Biochemist: The target is Diphthamide biosynthesis protein 3, with the sequence: MSVFHDEVEIEDFEYDEETETYSYPCPCGDRFLITREDLENGEDVATCPSCSLIVRVIYDQVRMGSA

The starting design is a 94-residue minibinder: SEEEEIYRLTYEIAEYILLYLEGEDEDYEKVEEILNKLENYPNREARIRGRFFRMMFNFIKEAKGRLKEEVKQEMIEDLRKILDRLEEKLEELQ

The predicted pose of the binder on its target:
Amino acid sequence: MSVFHDEVEIEDFEYDEETETYSYPCPCGDRFLITREDLENGEDVATCPSCSLIVRVIYDQVRMGSA
Amino acid sequence: SEEEEIYRLTYEIAEYILLYLEGEDEDYEKVEEILNKLENYPNREARIRGRFFRMMFNFIKEAKGRLKEEVKQEMIEDLRKILDRLEEKLEELQ
């Protein structure tokens, strides 16, 4: 993980129910992406497909599991 | 257009921070001016971009020249990728 990165609450992401993907605006004009499945698997890094930037996703892993 | 203005402001701030990192320009007044515009822009995505660059600029300032060379080069590479993508976006709006 790079030394500099933003940390963003999952509640600030936009969610697409069809693709089950959370997204957040990237400074490059595209969007950081992380899927619901990624979050359920314990991932906490959203990545922009167009640049090398990442953001750390802040979320309650227990609630995301909904078990 | 509003979209074009947002991309141009974002391009400008990324470029100024890059120049600052490379030791070529220390125009803090210009950086602050652009950040203030973005952070107070009516559009939410513009404010998010402003916050990102504000955090990046503060990170650089708080290091007070103590950034390890590899960290500095990583940030420079990130900024160059941002600039390249923004340039593409601006060309699409023409």
């Amino acid at each position: 993980m790079s030394v500099f990165h933003d940390e963003v609450e999952i509640e600030d992401f936009e969610y697409d129910e069809e693709t089950e993907t959370y997204s957040y605006p990237c400074p490059c004009g595209d969007r950081f992406l992380i899927t619901r499945e990624d979050l359920e698997n314990g991932e906490d890094v959203a990545t922009c497909p167009s640049c090398s930037l990442i953001v750390r996703v802040i979320y309650d892993q227990v609630r995301m599991g909904s078990a | 257009s509003e979209e074009e203005e947002i991309y141009r402001l974002t391009y400008e701030i990324a470029e100024y921070i890059l120049l600052y990192l490379e030791g070529e320009d220390e125009d803090y007044e210009k950086v602050e001016e652009i950040l203030n515009k973005l952070e107070n822009y009516p559009n939410r995505e513009a404010r998010i971009r402003g916050r990102f660059f504000r955090m990046m600029f503060n990170f650089i300032k708080e290091a007070k020249g103590r950034l390890k060379e590899e960290v500095k080069q990583e940030m420079i590479e990130d900024l160059r990728k941002i600039l390249d993508r923004l340039e593409e976006k601006l060309e699409e709006l023409q």

Where do they meet?

Structural biologist: Binder helices 3 and 4 cover a hydrophobic patch that includes target Phe4, Pro25, Pro27, Cys28 and Leu53, and form salt bridges with target Asp6, Asp30 and Arg31. All the structures and binding effects here are predicted, not measured.

Biochemist: What happens with binder Asp78 to Glu, in helix 4?

Structural biologist: Asp78 hydrogen-bonds to target Ser52 and rests against Leu53. The variant underperforms the starting design in silico. Glutamate keeps Leu53 but bonds to target Ser2 instead, and binder Lys89 loses its salt bridge to Asp30. The extra methylene probably misplaces the carboxylate.

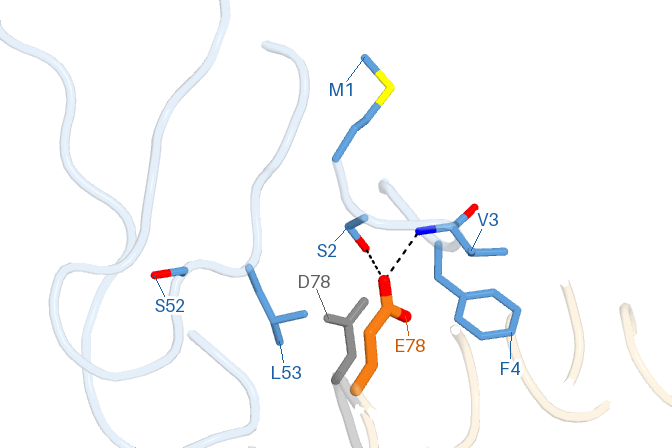
Asp78 (gray) to Glu (orange), with target residues including Ser2, Ser52 and Leu53 in blue. Here and below, any dashes link polar atoms that lie close in one sampled model; the discussion ignores those that don't recur across predictions.

Biochemist: And Met56 to Val, in helix 3?

Structural biologist: Met56 lies against target Phe4. Valine underperforms in silico. It still touches the ring, though binder Glu74 loses target Ser2. Methionine's long, flexible, nonpolar chain may fit better.

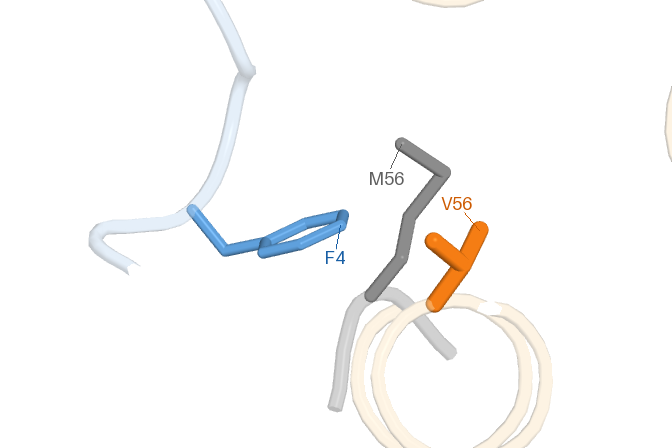
Met56 to Val, beside target Phe4.

Biochemist: What about Phe59 to Trp, a turn further along?

Structural biologist: Phe59 also meets target Phe4. In silico, this variant underperforms. Tryptophan retains that contact while binder Glu74 parts from target Ser2, so the larger ring may disturb the target's N-terminal loop.

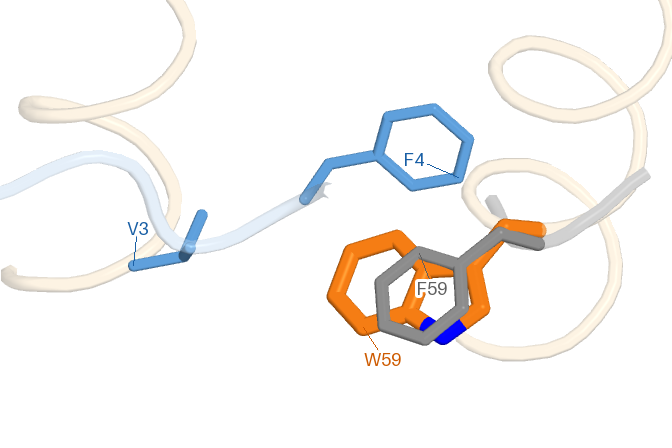
Phe59 to Trp, with target Val3 and Phe4.

Biochemist: How does Met55 to Ile fare?

Structural biologist: From helix 3, Met55 spans target Phe4 and Asp6. The mutation underperforms in silico. Isoleucine only grazes Asp6, and both it and binder Phe59 miss Phe4. Its shorter, branched shape seems a poorer fit.

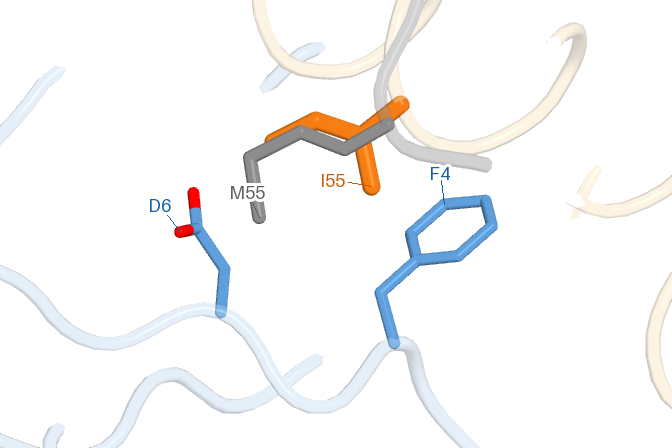
Met55 to Ile, near target Phe4 and Asp6.

Biochemist: Suppose we change Met56 to Gln?

Structural biologist: That replaces the methionine against target Phe4, and it underperforms in silico. Glutamine still reaches Phe4, but binder Met55 and Phe59 no longer do, while helix 4 gains contacts with target Ser2 and Val3. A polar amide may unsettle this hydrophobic cluster.

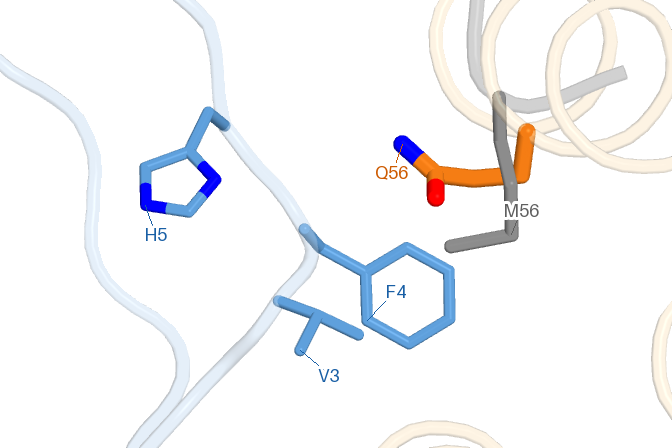
Met56 to Gln, with target Val3, Phe4 and His5.

Biochemist: What does Phe53 to Val do?

Structural biologist: Phe53, in helix 3, leans on target Pro27. The variant comes out about level in silico, so the start remains the best design so far. Valine only brushes Pro27, and several contacts with target Phe4 disappear. Binder Tyr7 and Thr10 now reach target Gly29 and Pro27, respectively, which may compensate.

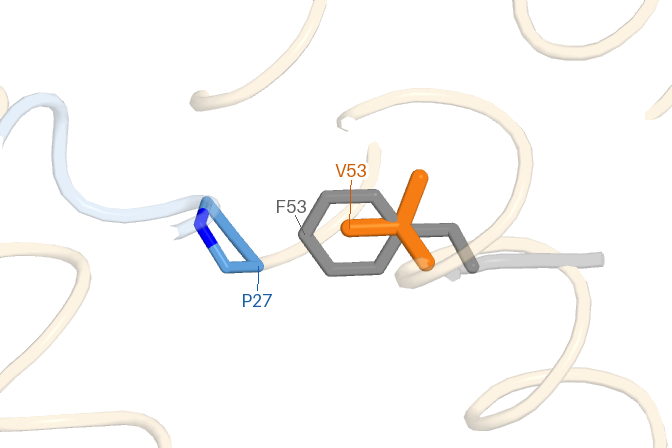
Phe53 to Val, beside target Pro27.

Biochemist: And Glu45 to Leu, earlier in that helix?

Structural biologist: Glu45 touches target Pro25 and forms a salt bridge with Arg31. Leucine underperforms by a wide margin in silico. The binder cannot be placed reliably, so its contacts are unknown, but losing the charge that pairs with Arg31 is a likely cause.

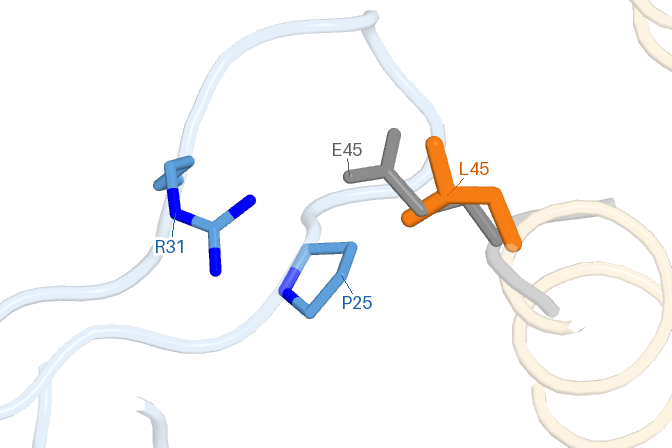
Glu45 to Leu, with target Pro25 and Arg31.

Biochemist: What about Phe52 to Met?

Structural biologist: This helix 3 ring sits among target Phe4, Pro27 and Leu53. Its replacement underperforms in silico. Methionine keeps Phe4 and Pro27 and adds target Tyr24 and Phe32, but loses Leu53, while binder Phe59 leaves Phe4. A rigid ring probably organizes this patch better, even with fewer neighbors.

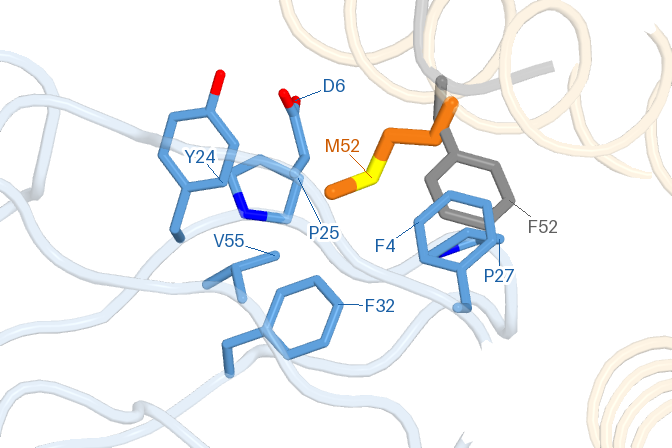
Phe52 to Met, among target residues including Phe4, Tyr24, Pro27 and Phe32.

Biochemist: In helix 4, how about Glu74 to Val?

Structural biologist: Glu74 lies against target Ser2. In silico, valine underperforms. It merely skims target Met1, Ser2 and Val3, and may be too short and nonpolar for this chain end.

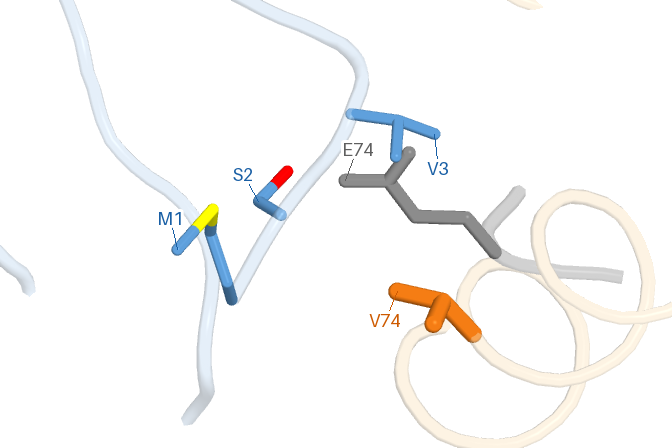
Glu74 to Val, near target Met1, Ser2 and Val3.

Biochemist: What comes of Phe59 to Val?

Structural biologist: It removes a ring that contacts target Phe4, and the variant underperforms in silico. Valine makes no consistent target contact, and binder Glu45 ends up near the like-charged target Glu14. Taken with tryptophan, this suggests phenylalanine is a good size here.

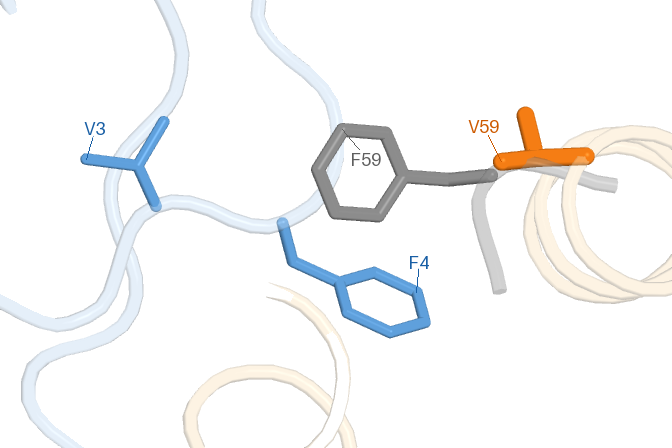
Phe59 to Val, with target Val3 and Phe4.

Biochemist: And Arg51 to Leu, in helix 3?

Structural biologist: Arg51 makes a salt bridge with target Asp6 and a hydrogen bond to Tyr24. The mutation underperforms in silico. Leucine forms neither and hardly reaches Asp6, while binder Met55 and Phe59 lose target Phe4. The arginine may hold the neighboring hydrophobic cluster in register.

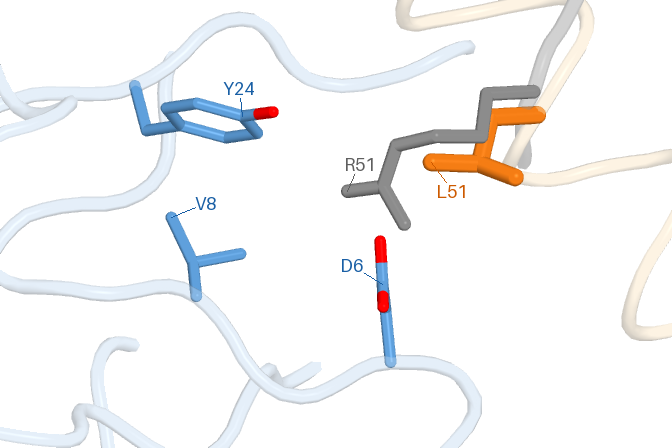
Arg51 to Leu, with target Asp6, Val8 and Tyr24.

Biochemist: How does Lys81 to Phe compare?

Structural biologist: Lys81, in helix 4, rests on target Cys51. Phenylalanine underperforms in silico. The ring makes only glancing contact with target Cys51 and Ser52, and binder Arg85 and Lys89 both lose their salt bridges to Asp30. Its bulk may shift this stretch of helix.

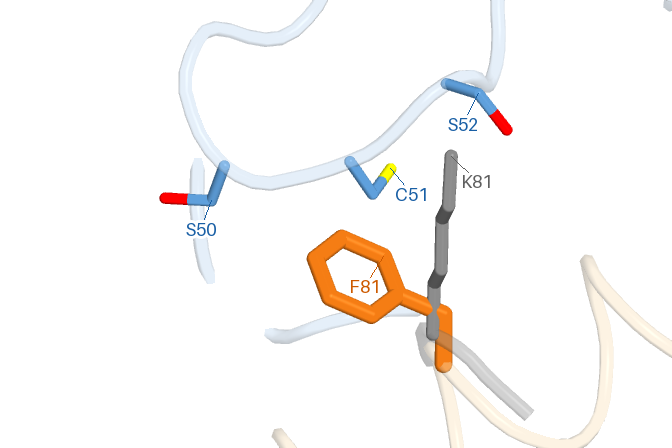
Lys81 to Phe, beside target Ser50, Cys51 and Ser52.

Biochemist: What about Glu74 to Met?

Structural biologist: The glutamate against target Ser2 is replaced, and the result underperforms in silico. Methionine contacts target Met1 and Val3 instead, and binder Met55 loses Phe4. Since both nonpolar replacements fall behind, polarity may matter more than reach.

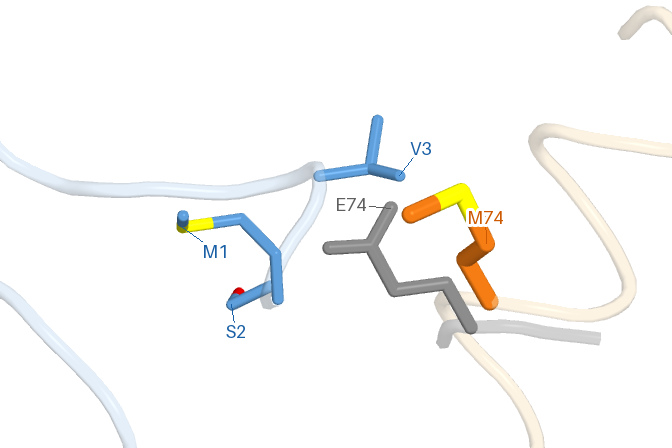
Glu74 to Met, near target Met1, Ser2 and Val3.

Biochemist: And Met55 to Tyr?

Structural biologist: Met55 touches target Phe4 and Asp6. In silico, the tyrosine variant underperforms. Both contacts survive, while binder Glu74 gains target Val3 and binder Arg85 loses Ser50. These changes offer no clear explanation.

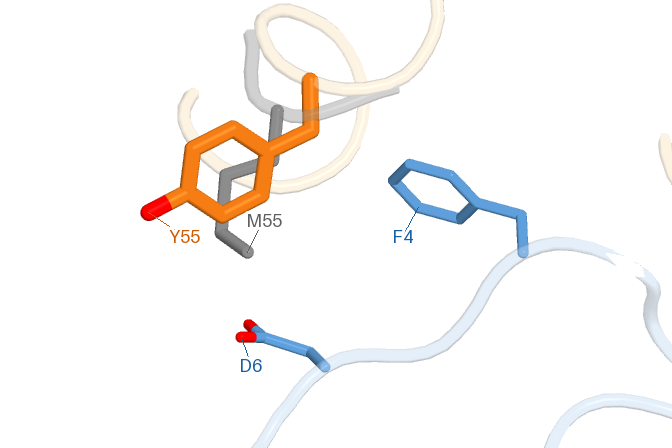
Met55 to Tyr, with target Phe4 and Asp6.

Biochemist: What happens with Asp78 to Phe?

Structural biologist: Asp78 bonds to target Ser52 and contacts Leu53. This variant underperforms severely in silico, and no trustworthy arrangement of the complex emerges. Phenylalanine is bulky and cannot make that hydrogen bond. As with glutamate, the site seems to prefer a short polar group.

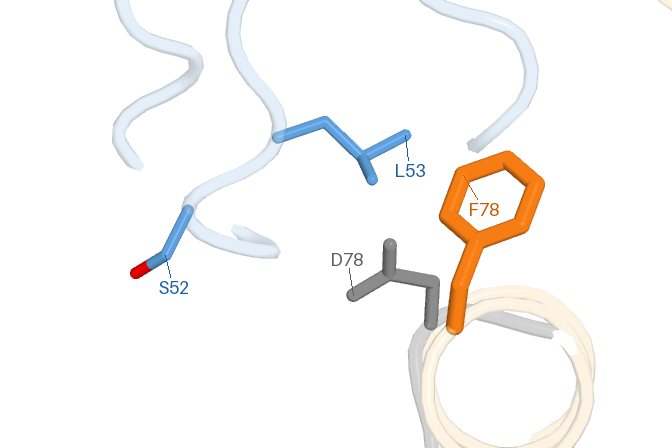
Asp78 to Phe, beside target Ser52 and Leu53.

Biochemist: Further along helix 4, what about Leu86 to Asp?

Structural biologist: Leu86 covers target Cys28. Aspartate underperforms heavily in silico, leaving the binder's placement uncertain. Burying a charge at a hydrophobic contact is probably costly, and target Asp30 may repel it too.

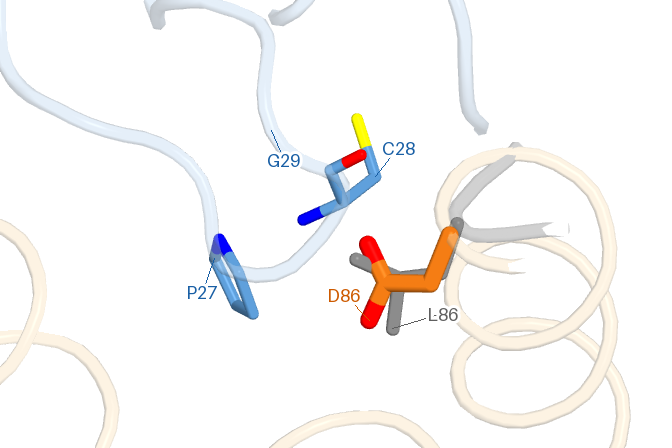
Leu86 to Asp, with the variant overlaid on the earlier design's pose near target Pro27, Cys28 and Gly29.

Biochemist: And Tyr20 to Asp, in helix 1?

Structural biologist: Tyr20 has no persistent contact with the target. The variant outperforms the start in silico and becomes the best design so far. Aspartate has no such contact either, so the interface doesn't explain the gain. An effect on the binder's own fold or surface charge is possible.

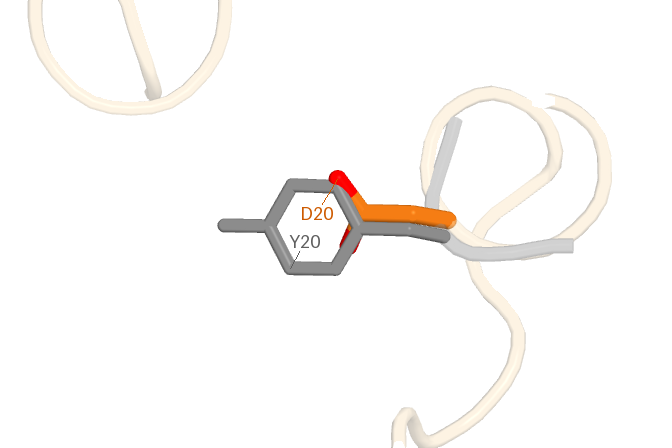
Tyr20 to Asp, with no target residue near enough to show.

Biochemist: With Asp20 carried forward, what does Glu45 to Asp do?

Structural biologist: Glu45 rests on target Pro25 and pairs with Arg31. In silico, this variant outperforms the best design so far, and the mutation is kept. Aspartate preserves both interactions, while binder Arg49 gains contacts with target Pro25 and Cys26 and a hydrogen bond to the Gly29 backbone. Unlike leucine, it retains the charge, and its shorter chain may let Arg49 settle against the target.

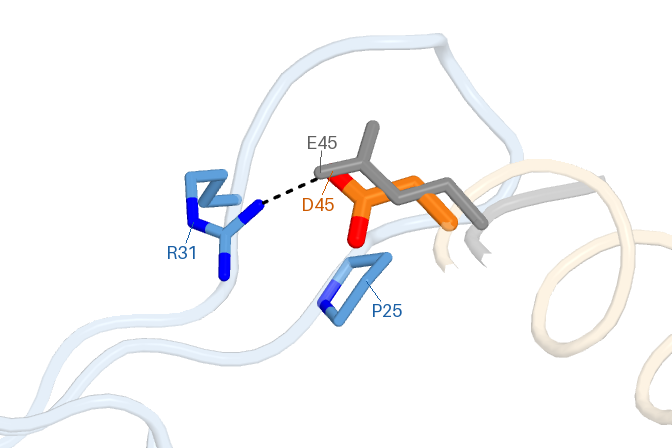
Glu45 to Asp, with target Pro25 and Arg31.

Biochemist: Which design is best overall?

Structural biologist: The one combining Tyr20 to Asp with Glu45 to Asp. It far outperforms the start in silico, and its interface is predicted with confidence. Its sequence is: SEEEEIYRLTYEIAEYILLDLEGEDEDYEKVEEILNKLENYPNRDARIRGRFFRMMFNFIKEAKGRLKEEVKQEMIEDLRKILDRLEEKLEELQ

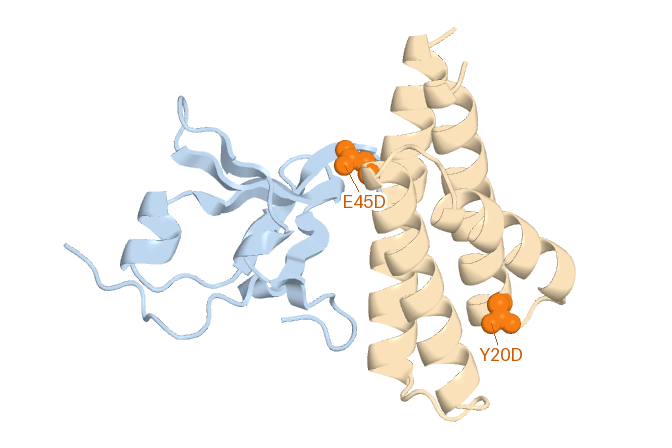
The final complex, with the target pale blue, the binder pale orange, and binder Asp20 and Asp45 as orange spheres.

Biochemist: So what does this target want from a binder?

Structural biologist: The predictions favor a closely fitted hydrophobic center. Binder Phe52, Met55, Met56 and Phe59 gather around target Phe4, with phenylalanine and flexible methionine preferred over every replacement tried. Binder Ile48 covers target Tyr24 and Pro25, while binder Ile82 and Leu86 meet Cys28. Binder position 53 tolerates valine.

Around that center, they favor complementary polar groups: an acid at binder position 45, preferably aspartate, for target Arg31; binder Arg51 for target Asp6 and Tyr24; binder Arg49 for the target backbone around Gly29; and binder Arg85 and Lys89 for target Asp30. They also favor keeping binder Glu74, Asp78 and Lys81, and placing aspartate at position 20, outside the interface.

The mutations to avoid most, by these predictions, are those that remove the acid at binder position 45, put a bulky ring at 78 or bring a negative charge to 86.